# Mutational analysis of a minibinder against RsfS

The target was ribosomal silencing factor RsfS from a Flavobacteriales bacterium.

Target sequence: MKINKVLKTSEILSSIIIKGMQEVKAKEIVSLDLRNIEVSICDFFIVCHSTSNTHSSAIAESVIEETLLSFKEKPWQKEGLTNGDWILLDYGNVVVHIFQKEIRDYYKIEKLWGDANIEVIKETG

Starting binder sequence: RRRRLRRKIRRAKRKGKKQIRYFGEKFEEMEEMVEERVEEAAEEEEDEERRERALKKMRELEKGPYWFLRFVLRRIMRRLRRRVLEIEEEEEEQ

In silico complex, binder last:
Amino acid sequence: MKINKVLKTSEILSSIIIKGMQEVKAKEIVSLDLRNIEVSICDFFIVCHSTSNTHSSAIAESVIEETLLSFKEKPWQKEGLTNGDWILLDYGNVVVHIFQKEIRDYYKIEKLWGDANIEVIKETG
Amino acid sequence: RRRRLRRKIRRAKRKGKKQIRYFGEKFEEMEEMVEERVEEAAEEEEDEERRERALKKMRELEKGPYWFLRFVLRRIMRRLRRRVLEIEEEEEEQ
């Protein structure tokens, strides 16, 4: 039963994105599973925060590098709100959100998506 | 045949409208949270000049919800256009 589940492409991409975030010590990585929301635009929001503008850029670069190397995918688009306060990486069925810490606290995006299934990714190092 | 095409397109547009409504509600919730945080920051500053600077910075943060909503709307409209083209192509092949 545990082994016969076939992973969907978006689940695999999310795992690779999370690995890229972990490589550069992104903080408080959270996966918002939106698949139970019929009207959603994607399967997952993957959310984290940084400690500085430079760290935000490093996280974005690490995620892009990891997804290119491991999944052969580049984001459809990369958008940034002023000075790296909020970076979006759009992979279609997965959307990555990289915030500076204080900006994450203002927008509280995971509180807004309380109707999603939320998974907190445990940090190991 | 033409009736079936119109029904398929109408169904696709209805889904797009539901998505816009859903994300519109999330946008409004985000706006309210930002406005509340701006008000809290203004009340914590006793010096009027510092209060005005804090409010100015916080109003820059109000742009985030609009920016995100625009991103969402572009995604919804792109998918709707793509879906309509698919429906039209399917009907032509019959």

All structures and effects on binding described here were predicted by computation, and none was measured in a laboratory.

## L61N, F71L and R78Q

In the binder's second helix, L61 contacted target Y106 and Y107, F71 lay against target L88, D90 and V95, and R78 grazed target W76. The variant was computed to be unfavorable, and the starting design remained the parent sequence. N61 left both tyrosines and L71 retained only target D90, suggesting a cost from reduced hydrophobic packing.

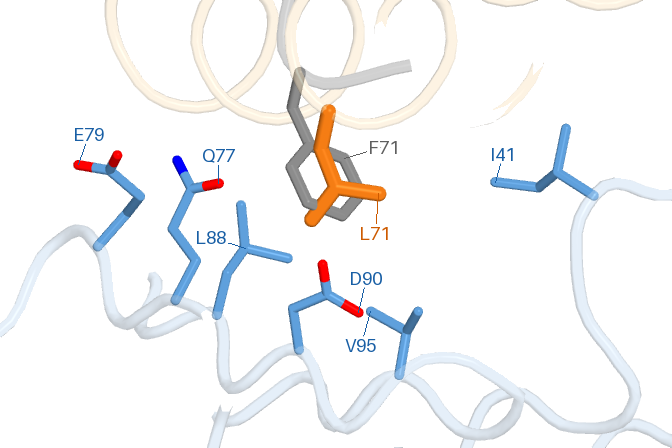
F71L, with the old side chain in gray, the new one in orange, and target residues including L88, D90 and V95 in blue. Dashes in these pictures mark polar contacts in a single prediction; only those that persist from model to model count as bonds in the text.

## F23L, E29L and R79L

F23, in the binder's first helix, covered target S40, I41 and W113, while binder E29 and R79 made only glancing contacts. The calculation disfavored the mutations, which were dropped. L79 reached target W76, but L23 kept only target I41, probably because leucine could not span the surface covered by the ring.

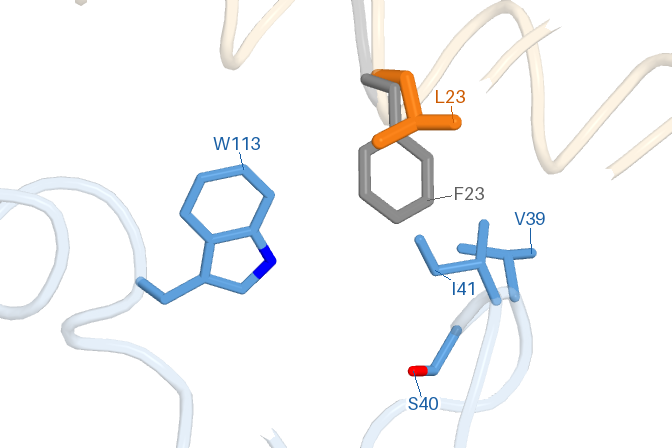
F23L beside target S40, I41 and W113.

## Q19L, K26L and L61I

Binder Q19 hydrogen-bonded to the target backbone at V39 and S40, K26 engaged target L112, W113 and D115, and L61 met target Y106 and Y107. This combination was strongly disfavored and was discarded. Although I61 added packing against target I103, the new leucines could not supply the former hydrogen bonds or the salt bridge to target D115, a likely source of the penalty.

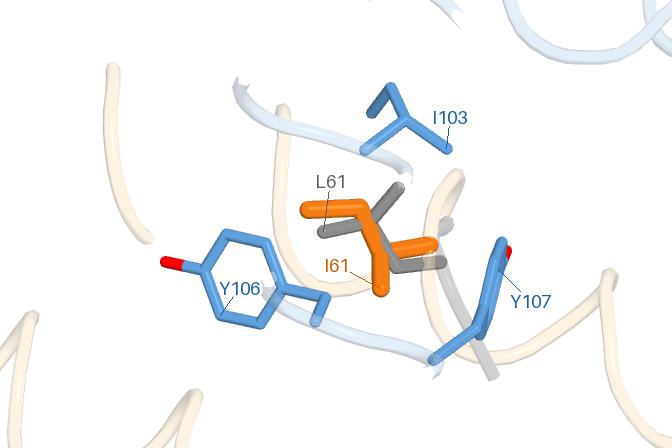
L61I with target I103, Y106 and Y107.

## A42L, P65A and R82M

Binder P65 rested against target Y107, whereas A42 and R82 had no stable target partners. Computed to be favorable, this variant became the parent sequence. The backbone of A65 hydrogen-bonded to target Y107, while L42 and M82 still lacked steady contacts. Replacing proline frees a backbone amide and may have regularized the second helix, although its contribution was not isolated.

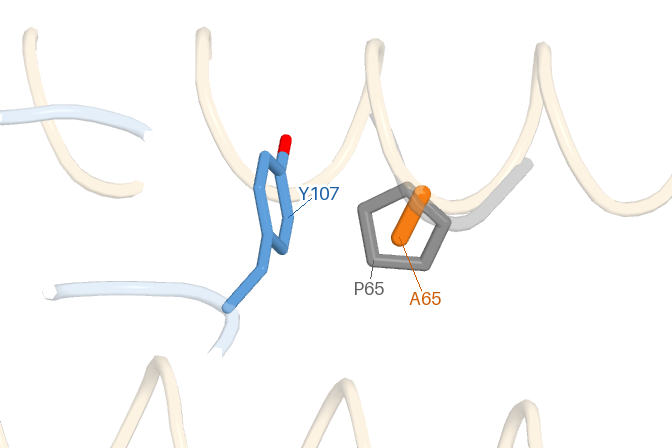
P65A next to target Y107.

## K26Y, W67Y and R75Y

Binder K26 and R75 formed salt bridges with target D115 and D90, respectively, and W67 lay across target E79, G80, L81, W86 and L88. The calculation strongly disfavored the three tyrosines, and they were not retained. No reliable binding arrangement emerged, possibly because two charge pairs and a broad indole surface were removed together.

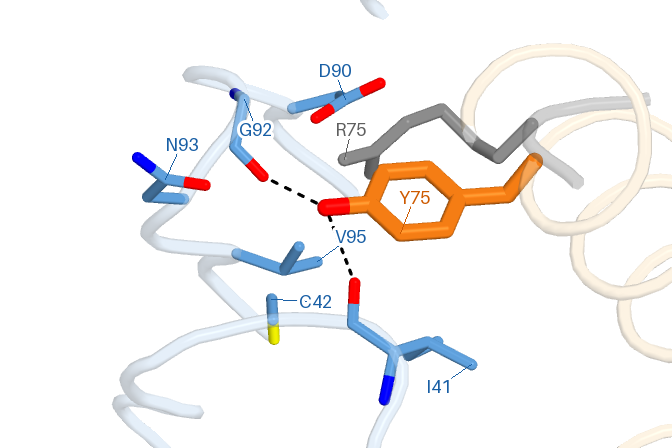
R75Y near target I41, D90 and G92.

## Y22L, R37Y and E60K

Binder Y22 touched target I37 and V39 and hydrogen-bonded to target W113 and D115. Binder R37 contacted target D105, Y106 and K108, and E60 brushed target Y107. The variant was computed to be unfavorable and was set aside. Y37 hydrogen-bonded to target Y106 and K60 paired with target D85, but these gains apparently did not offset the hydrogen bonds lost with L22.

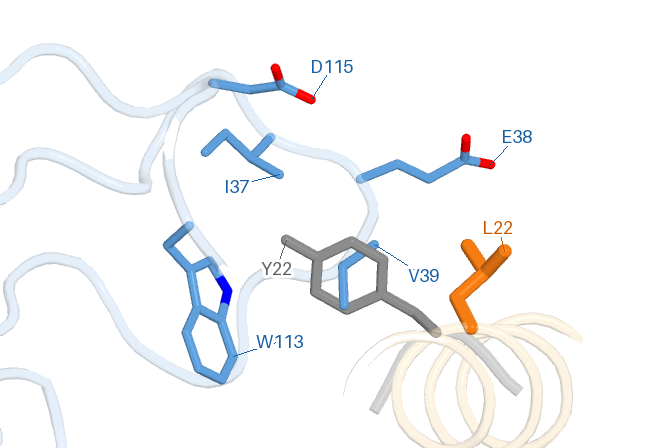
Y22L among target I37, V39, W113 and D115.

## K18R, R37M and I76N

In the parent sequence, K18 grazed target V39, R37 lay near the like charge of target K108, and I76 touched target I41. The calculation was essentially neutral, so the parent sequence was kept. R18 formed a salt bridge with target E38, M37 rested on target Y106, and N76 lost steady contact. Improved electrostatics may have balanced lost packing.

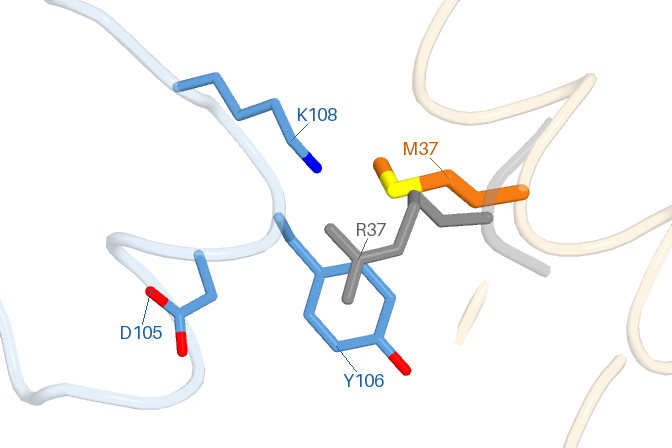
R37M beside target D105, Y106 and K108.

## Y22F, E29R and R75P

Binder Y22 hydrogen-bonded to target W113 and D115, E29 skimmed target L112, and R75 engaged target I41, D90 and G92. These mutations were computed to be highly unfavorable and were rejected. The binder could not be placed with confidence. Proline plausibly disrupted the second helix while removing the arginine's contacts, and phenylalanine lacked the tyrosine's hydroxyl.

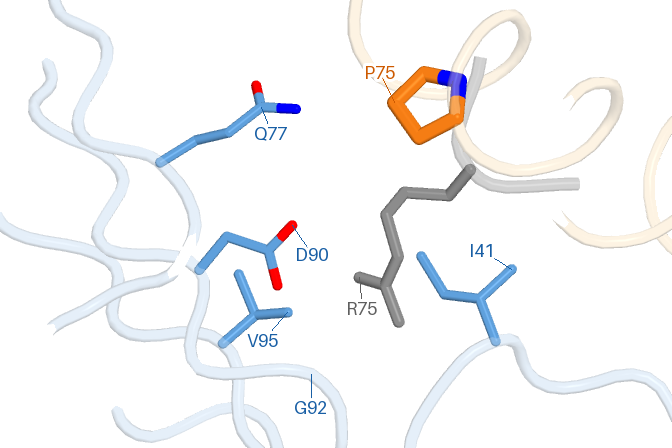
R75P, laid onto the parent pose, with target I41, D90 and G92.

## F23L, W67Q and R74N

Binder F23 covered target S40, I41 and W113, W67 spanned the target surface around W86, and R74 paired with target E79. Disfavored by the calculation, the variant was not carried forward. L23 and N74 had no steady partners, while Q67 reached only target L81 and the T82 backbone. Lost aromatic surface and the missing salt bridge were both plausible causes.

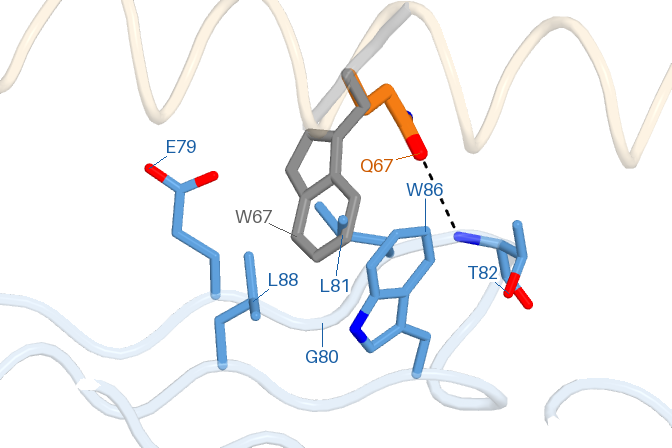
W67Q with target E79, L81, T82 and W86.

## M30Y, L61V and G64S

Binder M30 sat among target W86, Y107 and L112, L61 lay on target Y106 and Y107, and G64 lightly touched target L81, W86 and Y107. The calculation strongly disfavored this set, leaving the parent sequence unchanged. S64 gained packing, but Y30 lost target W86, and binder V34, V61 and A65 lost contacts with target Y107. The altered shapes probably fitted poorly around that tyrosine.

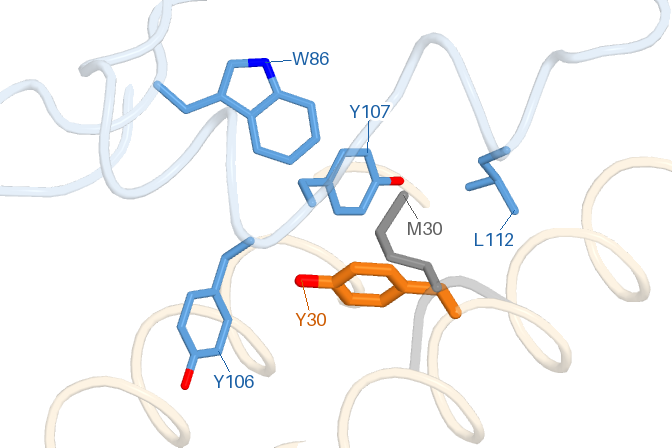
M30Y amid target W86, Y107 and L112.

## Q19N, M30E and I76K

Binder Q19 bonded to the target backbone at V39 and S40, M30 contacted target W86, Y107 and L112, and I76 met target I41. The result was computed to be very unfavorable, and the mutations were discarded. No dependable complex was predicted. Charges at two hydrophobic contacts may have been costly to bury, and the shorter asparagine may not have reached the target loop.

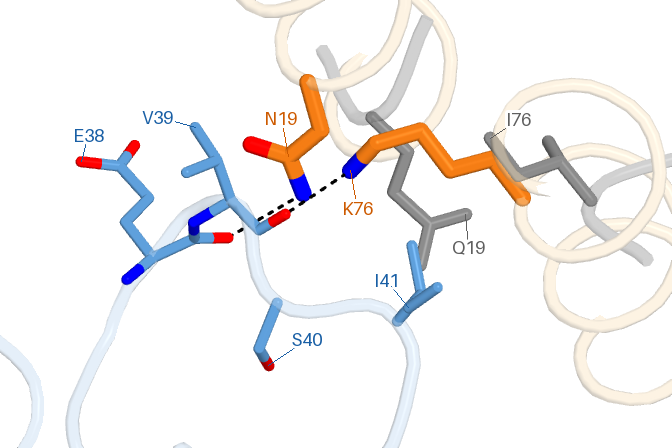
Q19N and I76K near target V39, S40 and I41.

## K26S, R37M and L61T

Binder K26 paired with target D115, while R37 and L61 both leaned on target Y106. This variant was strongly disfavored by the calculation and was dropped. Its position on the target was uncertain. Because R37M had appeared in a neutral variant, the small polar residues at binder positions 26 and 61 were the likelier liabilities.

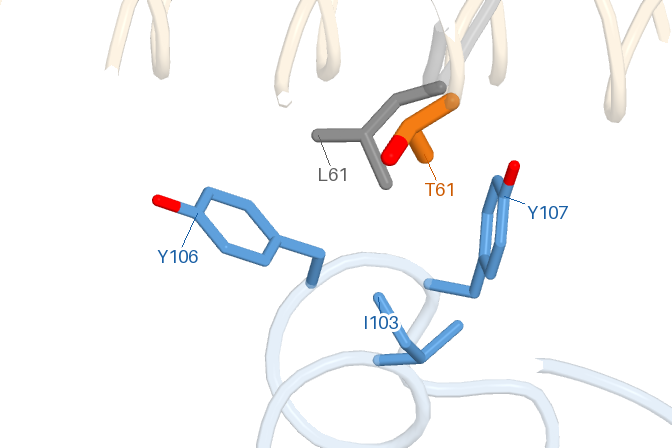
L61T, laid onto the parent pose, beside target I103, Y106 and Y107.

## K18T, E29H and R75Y

Binder K18 and E29 grazed target V39 and L112, respectively, while R75 paired with target D90 and bonded to the target backbone at I41 and G92. The mutations were computed to be unfavorable and were not kept. T18 settled against target V39, and H29 stayed peripheral. Y75 preserved the backbone hydrogen bonds but not the salt bridge, suggesting that the arginine's charge mattered.

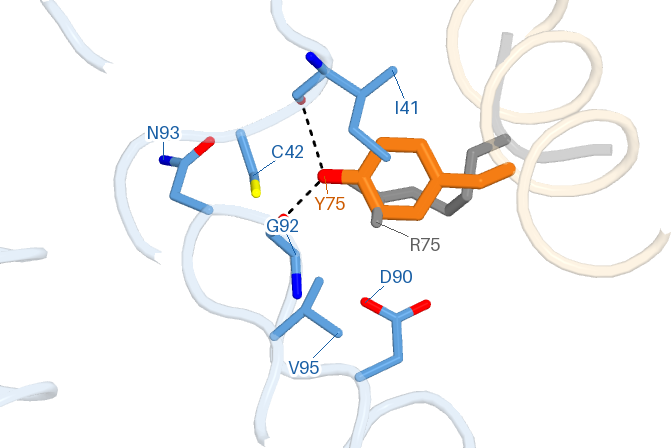
R75Y with target I41, D90 and G92.

## K26R, E29D and K57A

Binder K26 bonded to the backbone of target L112 and paired with target D115, E29 brushed target L112, and K57 paired with target E102. The calculation disfavored the variant, and the parent sequence stood. R26 retained only packing against target W113, D29 remained marginal, and A57 had no steady contact. Either lost salt bridge could explain the result; conserving the charge at position 26 had not preserved its interactions.

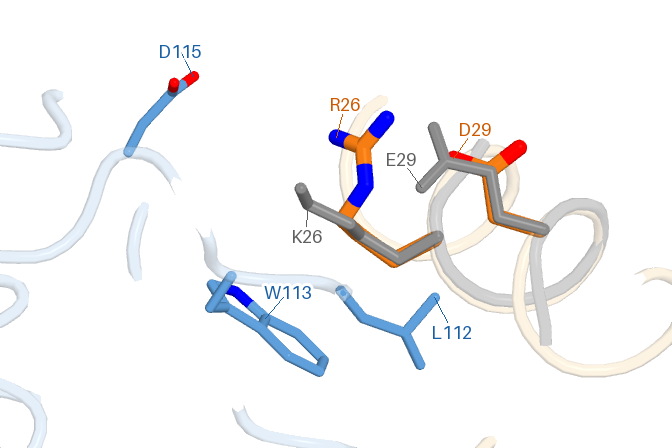
K26R and E29D beside target L112, W113 and D115.

## G64M, A65V and F68V

Binder G64 skimmed target W86, A65 hydrogen-bonded to target Y107, and F68 nestled among target W86, L88, H97 and W113. Computed to be strongly unfavorable, the set was rejected. M64 reached target D85 and W86, but V65 lost the hydrogen bond and V68 lost target H97 and W113. Valine probably underfilled the phenylalanine's site, and its branching suits helices poorly.

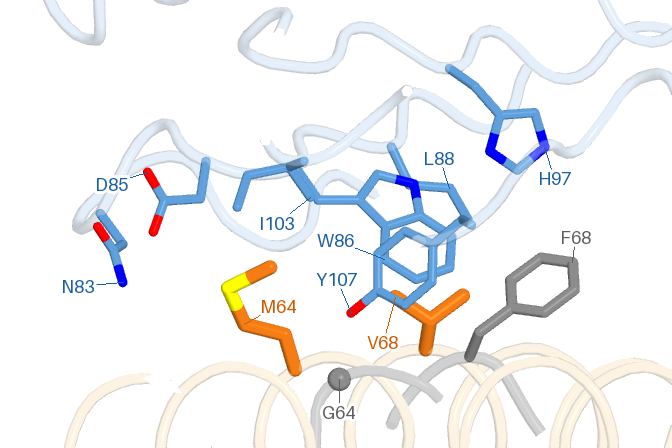
F68V and G64M with target D85, W86, L88 and H97.

## R37G, V38I and R59E

Binder R37 contacted target D105 and Y106 but lay close to the positive target K108. Binder V38 scarcely reached target Y106, and R59 had no stable target partner. The calculation favored this variant, which became the parent sequence. I38 now packed against target Y106, G37 only grazed it, and L61 gained target I103. Relief of repulsion and closer packing may both have helped, while the contacts suggested no role for E59.

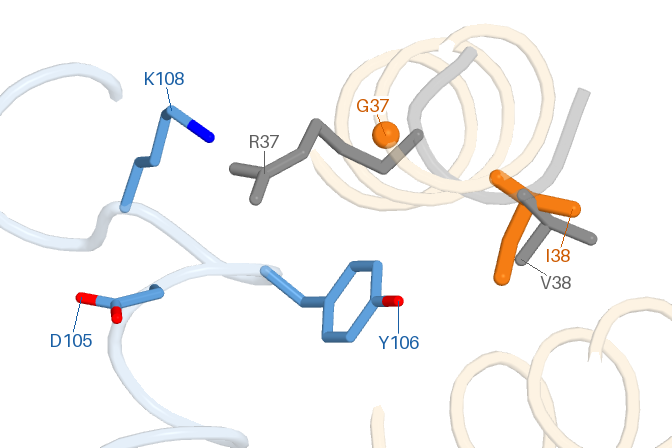
R37G and V38I near target D105, Y106 and K108.

## K18R, E60K and G64M

Binder K18, E60 and G64 made only light contacts, near target V39, Y107 and W86, respectively. Their replacement was computed to be roughly neutral and was not adopted. R18 and K60 formed salt bridges with target E38 and D85, and M64 met target D85, W86 and I103. These additions brought no evident benefit, perhaps because exposed salt bridges contribute little and binder W67 lost target L81.

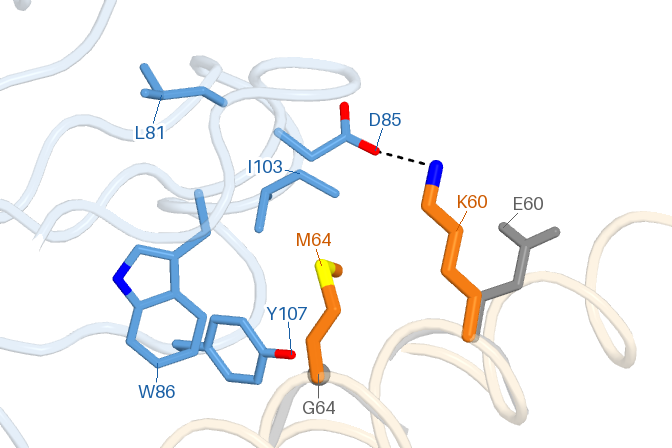
G64M and E60K beside target D85, W86 and I103.

## Q19R, L61K and R75N

Binder Q19 bonded to the target backbone at V39 and S40, L61 lay against target I103, Y106 and Y107, and R75 engaged target I41, D90 and G92. The variant was heavily disfavored by the calculation and was discarded. R19 lost the hydrogen bond to target V39, K61 packed only against target Y106, and N75 replaced the salt bridge to target D90 with a hydrogen bond. These dispersed losses probably compounded one another.

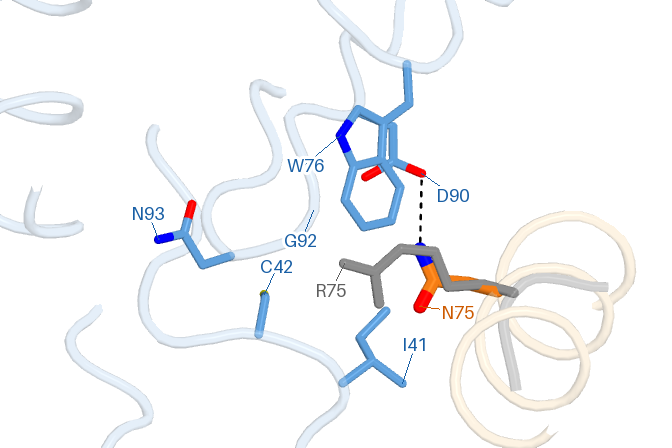
R75N near target I41, D90 and G92.

## M33W, I38E and A65L

Binder M33 contacted target K108, K111 and L112, I38 touched target Y106, and A65 hydrogen-bonded to target Y107. The combination was computed to be highly unfavorable, so the parent sequence was retained. W33 and L65 both pressed against target Y107, but the hydrogen bond disappeared and E38 had no steady contact. Crowding seemed likely, since binder M30, V34 and L61 also lost packing.

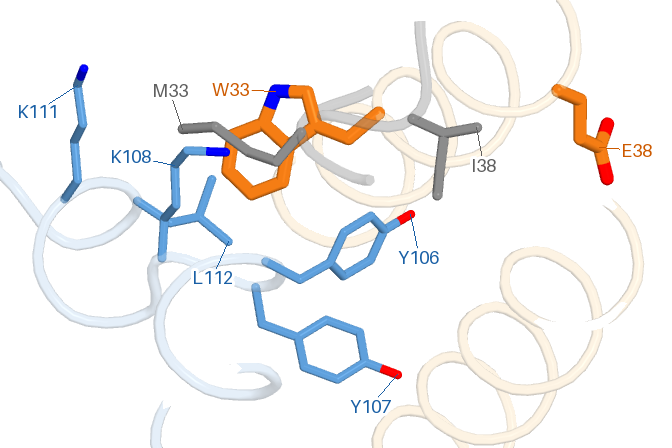
M33W and I38E with target Y106, Y107, K108 and L112.

## The design carrying R37G, V38I, A42L, R59E, P65A and R82M

The best design combined the two retained sets of mutations. It was favored over the starting design by the calculation, and its interface was predicted with confidence.

Final binder sequence: RRRRLRRKIRRAKRKGKKQIRYFGEKFEEMEEMVEEGIEEALEEEEDEERRERALKKMEELEKGAYWFLRFVLRRIMRRLRMRVLEIEEEEEEQ

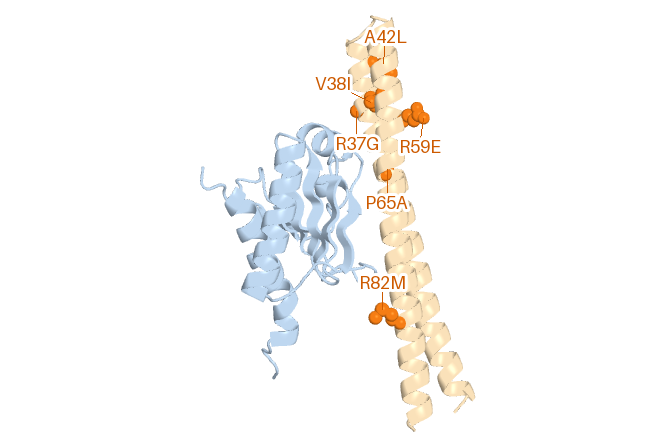
The final complex, with the target in pale blue, the binder in pale orange and side chains that differ from the start as orange spheres.

Because mutations were always made in groups, preferences at single positions remained inferences. The predictions favored large aromatics at binder positions 67, 68 and 71 over the target strands bearing W86, L88, V95 and H97, with binder F23 against target I41 and W113. Around target Y106, Y107 and L112, they favored closely fitting nonpolar side chains: binder M30, M33, V34, I38 and L61, with a small alanine at 65.

The preferred polar anchors were binder Q19 against the target backbone at V39 and S40, Y22 and K26 near target D115, and R75 at target D90. Binder K57 and R74 supplied further salt bridges to target E102 and E79. Every variant that replaced binder K26, L61 or R75 was disfavored, even when the change was conservative.

The predictions weighed against shrinking the aromatics, burying charges at hydrophobic contacts, adding bulk around target Y107 and placing proline in the second helix, and possibly against a positive charge beside target K108. Extra peripheral salt bridges offered no clear predicted advantage over preserving the central packing and its polar anchors.